# Changing an antibody Fv against NAD kinase

The target is NAD kinase (nadK) from Syntrophomonas wolfei subsp. wolfei.

Target sequence: MKIILVNNRFKENTEKKAQEIAGQLSALNVEVIIDNGLDEPYAGTVDFIMVLGGDGTMLRAARRYGQRAIPVLGVNMGTVGFLSNIEINELAEYLPLILREEYSLEARMMLEVAVFQQQSLLTRVFCLNELLLRSNSPRMLSFALEISGQKLEPYRGDGLIVSTTTGSTAYSLSAGGPIADPQLDAFIVTPVASHIINKRPLVVSPEREISLHLLEEREAIIGIDGQIKMDFGAENRVLIKRAPHPLLMVNLKAKPFFTSIDRSLQRQ

Starting Fv, numbered sequentially along each chain: VH: QVQLVQSGAEVKKPGASVKVSCKGSGYTFTGYYMYWVRQAPGQGLEWIGVINPDSGGTTYNQKFKDRATMTVDKSISTAYMELSRLRSDDTAVYYCARGHEYETYLDYFDLWGQGTLVTVSS VL: DIVMTQSPDSLAVSLGERATINCKSSQSVLYDYDNKNYLTWYQQKPGQPPKLLIYWASYRESGVPDRFSGSGSGTDFTLTISSLQAEDVAVYHCQQYYSTPRTFGQGTKLEIK

Predicted starting complex, target first:
């Protein structure tokens, strides 16, 4: 059995714990690849991904490995979030179940985000929570939103968020978007400080394509999962689709979404 | 093992063009953004632009957009930067540099080529 | 364009002493969405390309000695060498990658006194 162990190299306790867990797994004849963010993602075949840390570490793991249809387990190391399933002090208890593959999987929709300069692809990124388009100056943006070729009336304001249902509890929520059941597949389109009357959040079929571009010269930024930042200008366009594969999240311990919403948001 | 190797020094006359090559080895060439930076003698560093080696997509510093052309040949893991209509103030060492993180559009660089001196004189 | 201004232009420091180099940007390079400063420090020795020291203003690159540290936020940044070694003689550059075009400070030449 081969496992990728994802951690955050900037947290010293996390790095030491990752080495400790890797040693324990090796003693059980499990081959362990540590991904601390320094190197290229491991390209070989693996059976399981274990993420040591909070939601931020899970978001990076999803970007690197989420399209490979590999089970991903979130292991909380102190900061409670929405994406961990078990606590680090419970790992020894659940490890036999992991090794026997005695767990369920929950599929979480991902976004495929493609950014173009005119007609040339600059980047393609898969993400779990959201794309944020935002002004990078005191001035408002004027931008066009198209949904499957349908041009909506122009937006004017600070920006726009396109999120998954998983991302509904992240920046989309702060901008006034709804909390969505993460078992649903949908885009949630949430305006940021819109100056146009009746621009409300939209819930959109995951089969749609969403396109954004600026209608005038302004300094803007695209943010992806709060971790990637890109300049965005009048010569750029972004296309957003449902990613080909969902993130396959491991369920070892029941975490009822609706009964835990208030506690999870307070602990963030 | 992981390295960027650039073409040799060039001497050009004003009005000519120069094409500098940069061969990447020891890593997945198409998985990291490639950047071009120059340094005039006794001067600071100046960013020219970035190319996605997988798609060929580019972004240029506006100062160079009319004269610089960045390309790649994926089959030989080589990036190129061509600068046309050379002037004497284009005399500089030209560097290629690789982005720090795999498949991430970030403009700081953990791997640099050795530099190519381009001298423009009449 | 974001203008990056380093100070001093040159600096002479005795071996084992602290060296401090400042970098100021004409605009904030702090992105409030991720709460990171998009600022990098490079070391450049004569005849060599730049070498990455610090990114995100304060994150030390792998293999860089502990005596190098970065600090600051927004528009004001500092590179500190806590105990100068002979091999630290170089030109040091700051760079912002907050917006296009990416821009560098003019460089600070560090010498042994």
């Amino acid at each position: 059995m081969k496992i990728i162990l994802v951690n955050n190299r900037f947290k010293e306790n996390t790095e030491k714990k990752a080495q400790e867990i890797a040693g324990q797994l090796s003693a059980l004849n499990v081959e362990v690849i540590i991904d601390n963010g320094l190197d290229e993602p491991y390209a070989g075949t693996v059976d399981f991904i274990m993420v040591l840390g909070g939601d931020g570490t899970m978001l990076r793991a999803a970007r690197r490995y989420g399209q490979r249809a590999i089970p991903v387990l979130g292991v909380n190391m102190g900061t409670v979030g929405f994406l961990s399933n078990i606590e680090i002090n419970e790992l020894a208890e659940y490890l036999p179940l992991i090794l026997r593959e005695e767990y369920s999987l929950e599929a979480r929709m991902m976004l495929e985000v493609a950014v173009f300069q005119q007609q040339s692809l600059l980047t393609r990124v898969f993400c779990l929570n959201e794309l944020l388009l935002r002004s990078n100056s005191p001035r408002m943006l004027s931008f066009a939103l198209e949904i499957s070729g349908q041009k909506l009336e122009p937006y004017r304001g600070d920006g726009l968020i396109v999120s998954t249902t998983t991302g509904s509890t992240a920046y989309s929520l702060s901008a006034g978007g709804p909390i969505a059941d993460p078992q649903l597949d949908a885009f949630i389109v949430t305006p940021v400080a819109s100056h146009i009357i009746n621009k409300r959040p939209l819930v959109v079929s995951p089969e749609r394509e969403i396109s954004l571009h600026l209608l005038e010269e302004r300094e803007a930024i695209i943010g992806i999962d709060g971790q990637i930042k890109m300049d965005f200008g009048a010569e750029n366009r972004v296309l957003i689709k449902r990613a080909p594969h969902p993130l396959l999240m491991v369920n070892l311990k029941a975490k009822p979404f609706f009964t835990s919403i208030d506690r999870s948001l307070q602990r963030q | 093992q992981v390295q960027l190797v650039q073409s040799g020094a060039e001497v050009k006359k004003p009005g000519a063009s120069v094409k500098v090559s940069c061969k990447g080895s020891g890593y997945t060439f198409t998985g990291y953004y490639m950047y071009w930076v120059r340094q005039a003698p006794g001067q600071g560093l100046e960013w020219i632009g970035v190319i996605n080696p997988d798609s060929g997509g580019t972004t240029y510093n506006q100062k160079f957009k009319d004269r610089a052309t960045m390309t790649v040949d994926k089959s030989i893991s080589t990036a190129y930067m061509e600068l046309s209509r050379l002037r004497s103030d284009d005399t500089a060492v030209y560097y290629c540099a690789r982005g720090h993180e795999y498949e991430t559009y970030l403009d700081y660089f953990d791997l640099w080529g050795q530099g190519t001196l381009v001298t423009v004189s009449s | 364009d974001i203008v990056m201004t380093q100070s001093p232009d040159s600096l002479a420091v005795s071996l084992g002493e602290r060296a401090t180099i400042n970098c100021k940007s004409s605009q904030s390079v702090l992105y409030d969405y991720d709460n990171k400063n998009y600022l990098t420090w490079y070391q450049q020795k004569p005849g060599q390309p730049p070498k990455l020291l610090i990114y995100w203003a304060s994150y030390r690159e792998s293999g860089v000695p502990d005596r190098f540290s970065g600090s600051g936020s927004g528009t004001d940044f500092t590179l500190t060498i806590s105990s100068l070694q002979a091999e630290d003689v170089a030109v040091y550059h700051c760079q912002q990658y907050y917006s296009t075009p990416r821009t560098f400070g003019q460089g600070t030449k560090l010498e042994i006194k």

All structures and binding effects here are model predictions, so experiments might show something different.

## Light D32S + light R102L

Compared with the starting design, this candidate shows a predicted gain in affinity. Light D32 in CDR-L1 gives up a salt bridge with target R134, and light R102 in CDR-L3 gives up one with target D231. Neither replacement makes a lasting contact. Light S99 now rests against target D231, while light Y33 loses its contacts with target G223 and G226.

These contacts don't readily explain the gain. Salt bridges can be worth little once the cost of stripping water from their charges is paid, which may apply to either pair. Both changes enter the working design.

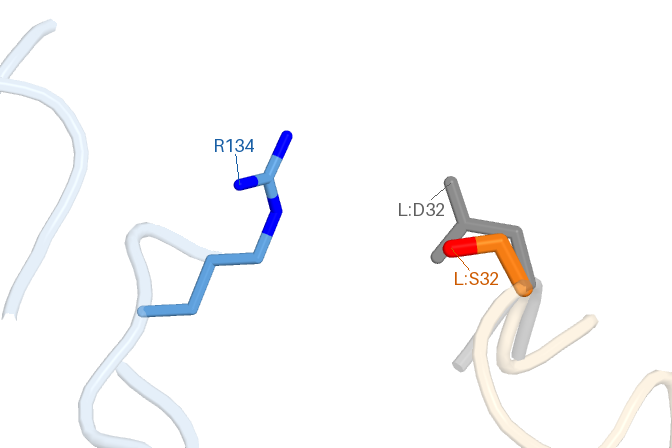
Light D32S beside target R134, with the old side chain in gray, the new one in orange and the target in blue. Each close-up shows one of several predicted models, with close polar atoms joined by dashes; the text goes by what most predictions agree on, which may be fewer bonds.

## Heavy N52D + light S32D

This pair is predicted to be strongly unfavorable for binding. Heavy N52 in CDR-H2 hydrogen-bonds to the backbone of target L122, whereas aspartate only grazes that residue. Heavy Y33 loses its bond to the same backbone, although light D32 recovers the bridge to target R134.

Asparagine's side chain can donate a hydrogen bond and a charged aspartate's cannot, so heavy N52D is the likelier culprit. Neither change is kept.

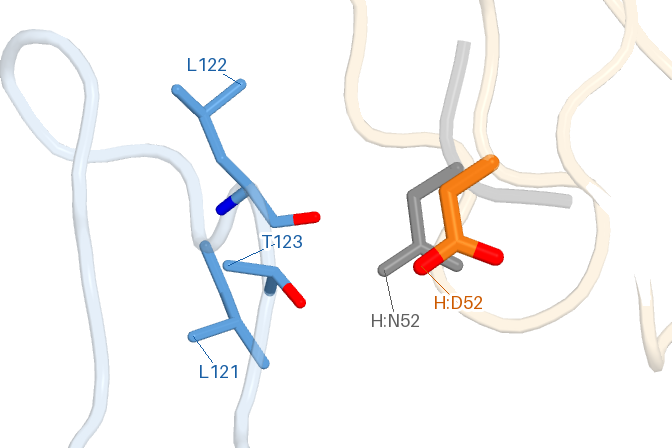
Heavy N52D beside target L121, L122 and T123.

## Heavy G57L

In the modelled complex, the heavy G57L variant binds far less favorably than the working design. This CDR-H2 glycine sits at the edge of contact with target S120, L121 and L122. With leucine there, the Fv cannot be placed reliably, so there are no new contacts to read. The loop may need glycine's small size or backbone freedom, and the glycine stays.

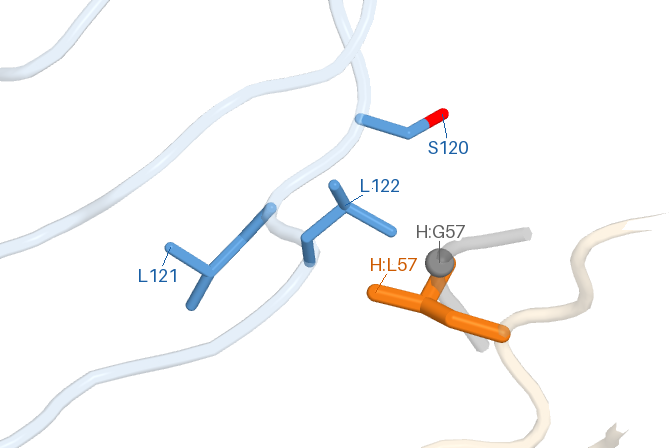
Heavy G57L with target S120, L121 and L122.

## Light S32D + light T100Y

Predicted binding after these changes is far worse than that of the working design. Light S32 has no lasting contact to lose, but light T100 in CDR-L3 hydrogen-bonds to target D231 through both backbone and side chain. The candidate has no trustworthy binding geometry. Plausibly, tyrosine is too long to put its hydroxyl where threonine does, though the changes aren't tested separately. Both are dropped.

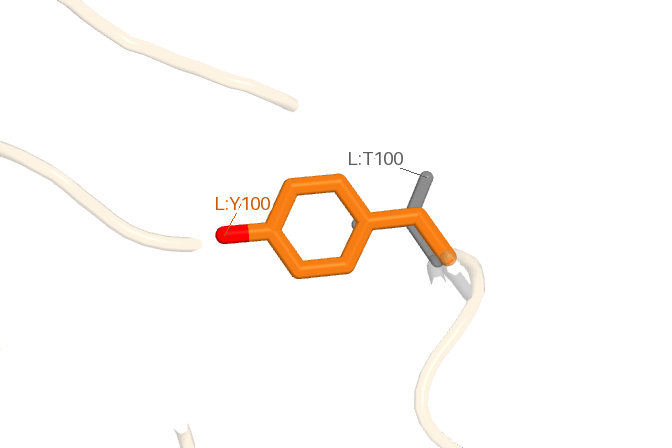
Light T100Y, with the old binder laid onto the new pose and no target residue near enough to draw.

## Heavy T58I + light S32D

These changes leave the Fv a slightly stronger predicted binder. Heavy position 58 in CDR-H2 only skims target Q117 and L122 with either side chain. Light D32 regains its salt bridge with target R134, and heavy E103 in CDR-H3 picks up a bridge to target R63 plus contacts with T123 and V125. Some CDR-L3 packing is lost.

Both changes are carried forward. Since light S32D is tolerated here, its earlier partners, heavy N52D and light T100Y, look more responsible for those losses.

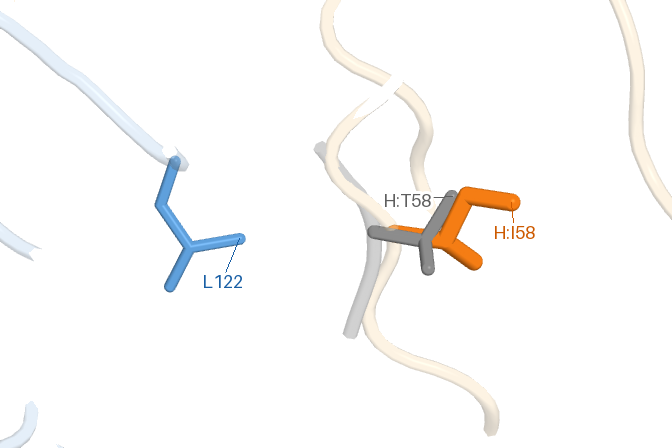
Heavy T58I near target L122.

## Heavy I58T + heavy H100P

Compared with the working design, this candidate shows a large loss of predicted affinity. Heavy I58 is peripheral, heavy H100 in CDR-H3 holds no steady contact, and the changed Fv has no dependable placement. Earlier working designs tolerate heavy T58, so suspicion falls on proline, which restricts the backbone and could reshape CDR-H3. The working design stands.

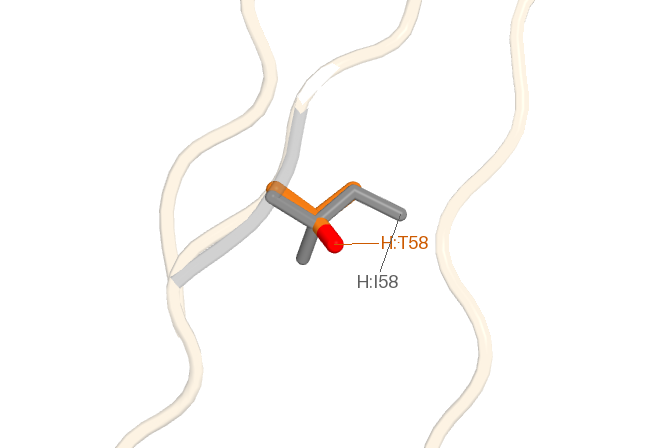
Heavy I58T, with the old binder superimposed on the new pose and no target residue within drawing range.

## Heavy Y32K + light Y55I

This pair is roughly neutral for predicted binding. Heavy Y32 in CDR-H1 lies against target E40, and lysine hardly reaches that residue despite its complementary charge. At light framework position 55, isoleucine keeps tyrosine's contact with target F10, suggesting that another hydrophobic side chain can serve there. New hydrogen bonds from heavy H100 and Y102 to the target backbone at G37 and E40 may offset the lost packing. Neither change is adopted.

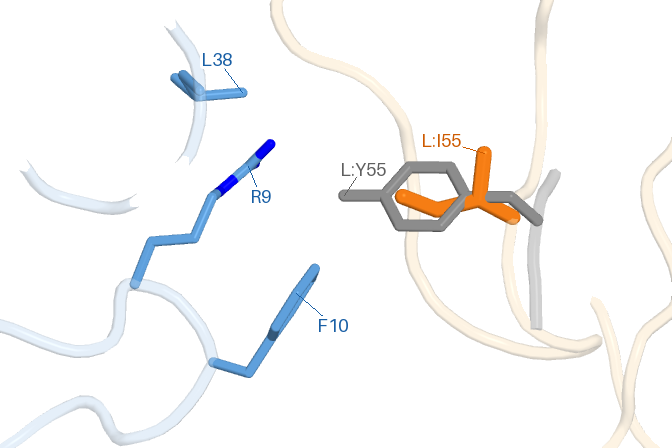
Light Y55I with target R9, F10 and L38.

## Heavy I58T + heavy H100W

In the modelled complex, this variant binds about as favorably as the working design. Unlike histidine, heavy W100 lies against target loop residues G37 and L38 and hydrogen-bonds to the L38 backbone. Heavy T58 remains peripheral, and the bridge from light D32 to target R134 disappears. There seems to be room for a large ring, but the added contacts bring no net gain and the candidate is set aside.

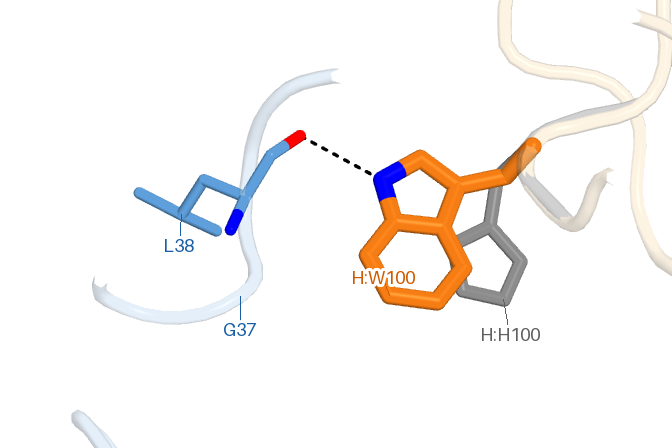
Heavy H100W beside target G37 and L38.

## Heavy G31R + heavy I58T

Computed binding after these changes is slightly better than that of the working design. Heavy G31 in CDR-H1 has no lasting contact, while arginine reaches across target E40 and P41 and forms a salt bridge with E40. A long, positive side chain suits this acidic loop. Heavy position 58 stays marginal, so arginine is the more plausible source of the gain. Both changes join the working design.

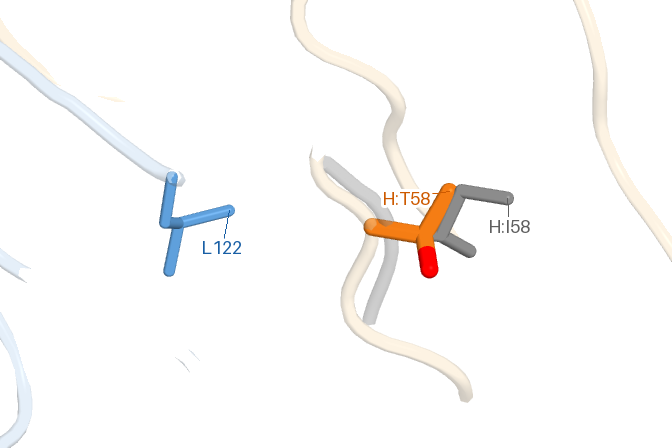
Heavy I58T near target L122.

## Heavy R31G + light Y98W

These changes leave the Fv an about equally good binder in the prediction. Glycine gives up heavy R31's contacts with target E40 and P41. In CDR-L3, light W98 preserves tyrosine's packing and backbone hydrogen bond with target K229, adds a hydrogen bond to target N136, and touches target I221 as light Y31 lets go of it. Gains and losses may cancel, and the working design is unchanged.

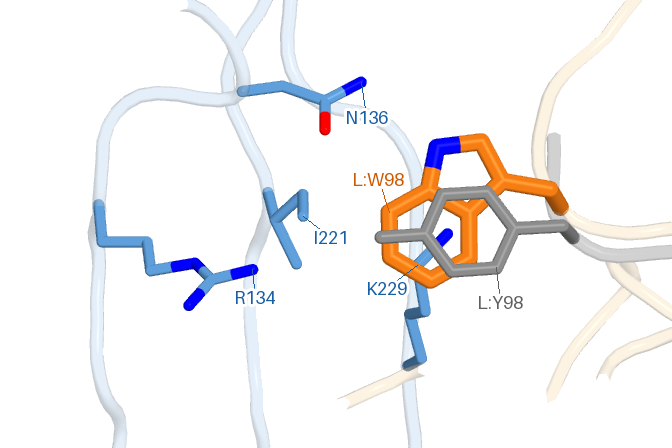
Light Y98W among target R134, N136, I221 and K229.

## Heavy R31G + heavy G99D

Relative to the working design, this candidate shows a large predicted loss of affinity. Heavy G99 in CDR-H3 makes no steady target contact, and the new complex is too uncertain to interpret. The previous candidate tolerates losing heavy R31 and its bridge to target E40, which points toward heavy G99D. A charged side chain at the base of the loop may disturb its shape. Both changes are discarded.

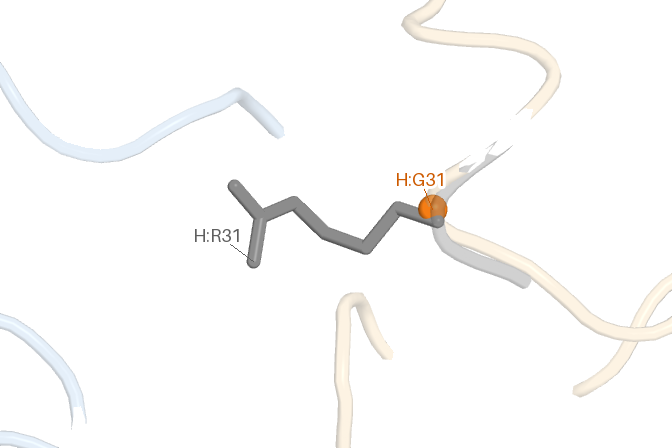
Heavy R31G, with the old binder overlaid on the new pose and no target residue close enough to show.

## Heavy R31G + heavy H100L

This combination is predicted to be about neutral for binding. The arginine's contacts with target E40 and P41 go again, and heavy L100 merely brushes target L38, much as histidine does. With no obvious compensating contact, this suggests that heavy R31 contributes only modestly. Neither change is retained.

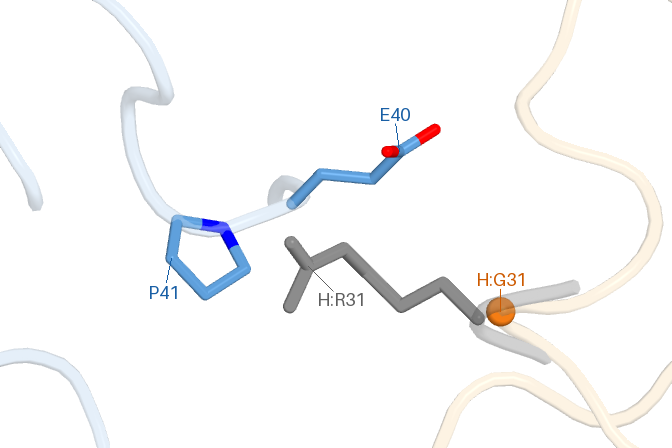
Heavy R31G beside target E40 and P41.

## Heavy R31G + heavy E101P

As modelled, this variant binds about as well as the working design. Heavy E101 in CDR-H3 has no stable target partner, whereas proline settles against target E40 and P41, the surface the arginine vacates. Meanwhile, heavy Y102 loses contact with target P41, and heavy E103 with target V125. Proline appears acceptable here, in contrast to one position earlier, but the pair is not carried forward.

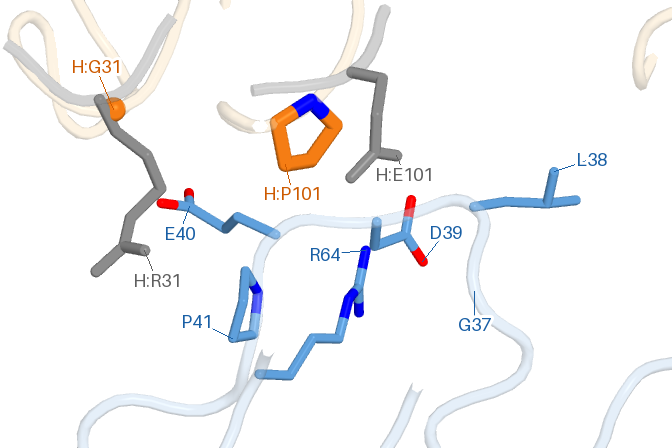
Heavy E101P and heavy R31G with target G37 through P41 and R64.

## Heavy Y33W + heavy T59K

Predicted binding after these changes is better than that of the working design. In CDR-H1, heavy Y33 hydrogen-bonds to target T123 and the L122 backbone, and tryptophan trades those bonds for packing against both residues. In CDR-H2, heavy T59 scarcely reaches the target, while the longer lysine hydrogen-bonds to target Q117 and lies along L122. Heavy S55 also gains a bond to the target L122 backbone.

The broad ring and lysine's hydrocarbon stem probably cover this strand's leucine better, though their contributions can't be separated. Both changes are kept.

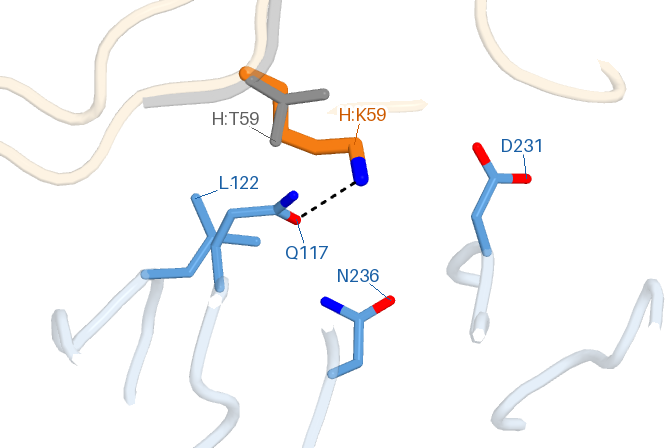
Heavy T59K with target Q117, L122, D231 and N236.

## Heavy G31R + heavy Y33W + heavy T59K + light R102L

These net changes define the best design, which has a confidently modelled interface and is predicted to bind far better than the start.

Final Fv: VH: QVQLVQSGAEVKKPGASVKVSCKGSGYTFTRYWMYWVRQAPGQGLEWIGVINPDSGGTKYNQKFKDRATMTVDKSISTAYMELSRLRSDDTAVYYCARGHEYETYLDYFDLWGQGTLVTVSS VL: DIVMTQSPDSLAVSLGERATINCKSSQSVLYDYDNKNYLTWYQQKPGQPPKLLIYWASYRESGVPDRFSGSGSGTDFTLTISSLQAEDVAVYHCQQYYSTPLTFGQGTKLEIK

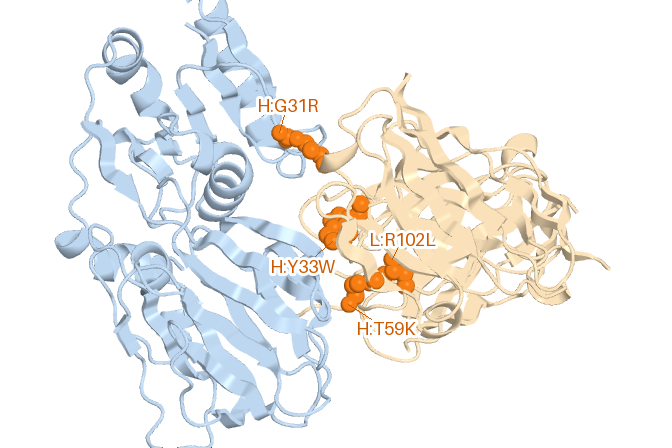
The whole final complex, with the target in pale blue, the binder in pale orange and side chains that differ from the start as orange spheres.

## What this target wants from a binder

Around target Q117 and L121 to T123, the predictions favor broad packing from heavy W33 and K59 together, with small hydrogen-bond donors at heavy N52 and S55. The target loop at E40 and P41 takes hydrogen bonds from heavy T28 and aromatic packing from heavy Y32 and Y102. Heavy R31 looks like a modest extra, and in the final model it retains only its packing against target P41.

Target I228 to D231 is covered by heavy T104, Y105 and L106, along with an aromatic residue at light 98 and a small hydroxyl side chain at light 100. Acidic heavy E103 and light D32 pair with target R63 and R134, while hydrophobic light Y55, W56 and Y59 meet target F10. Light position 102 does not appear to need a charge.

The predictions argue against aspartate at heavy 52 or 99, bulk at heavy 57 or light 100, and proline at heavy 100, although only heavy G57L is tested alone. Overall, they favor preserving loop shape and hydrogen-bond geometry, including at positions that hardly touch the target, over simply adding contacts.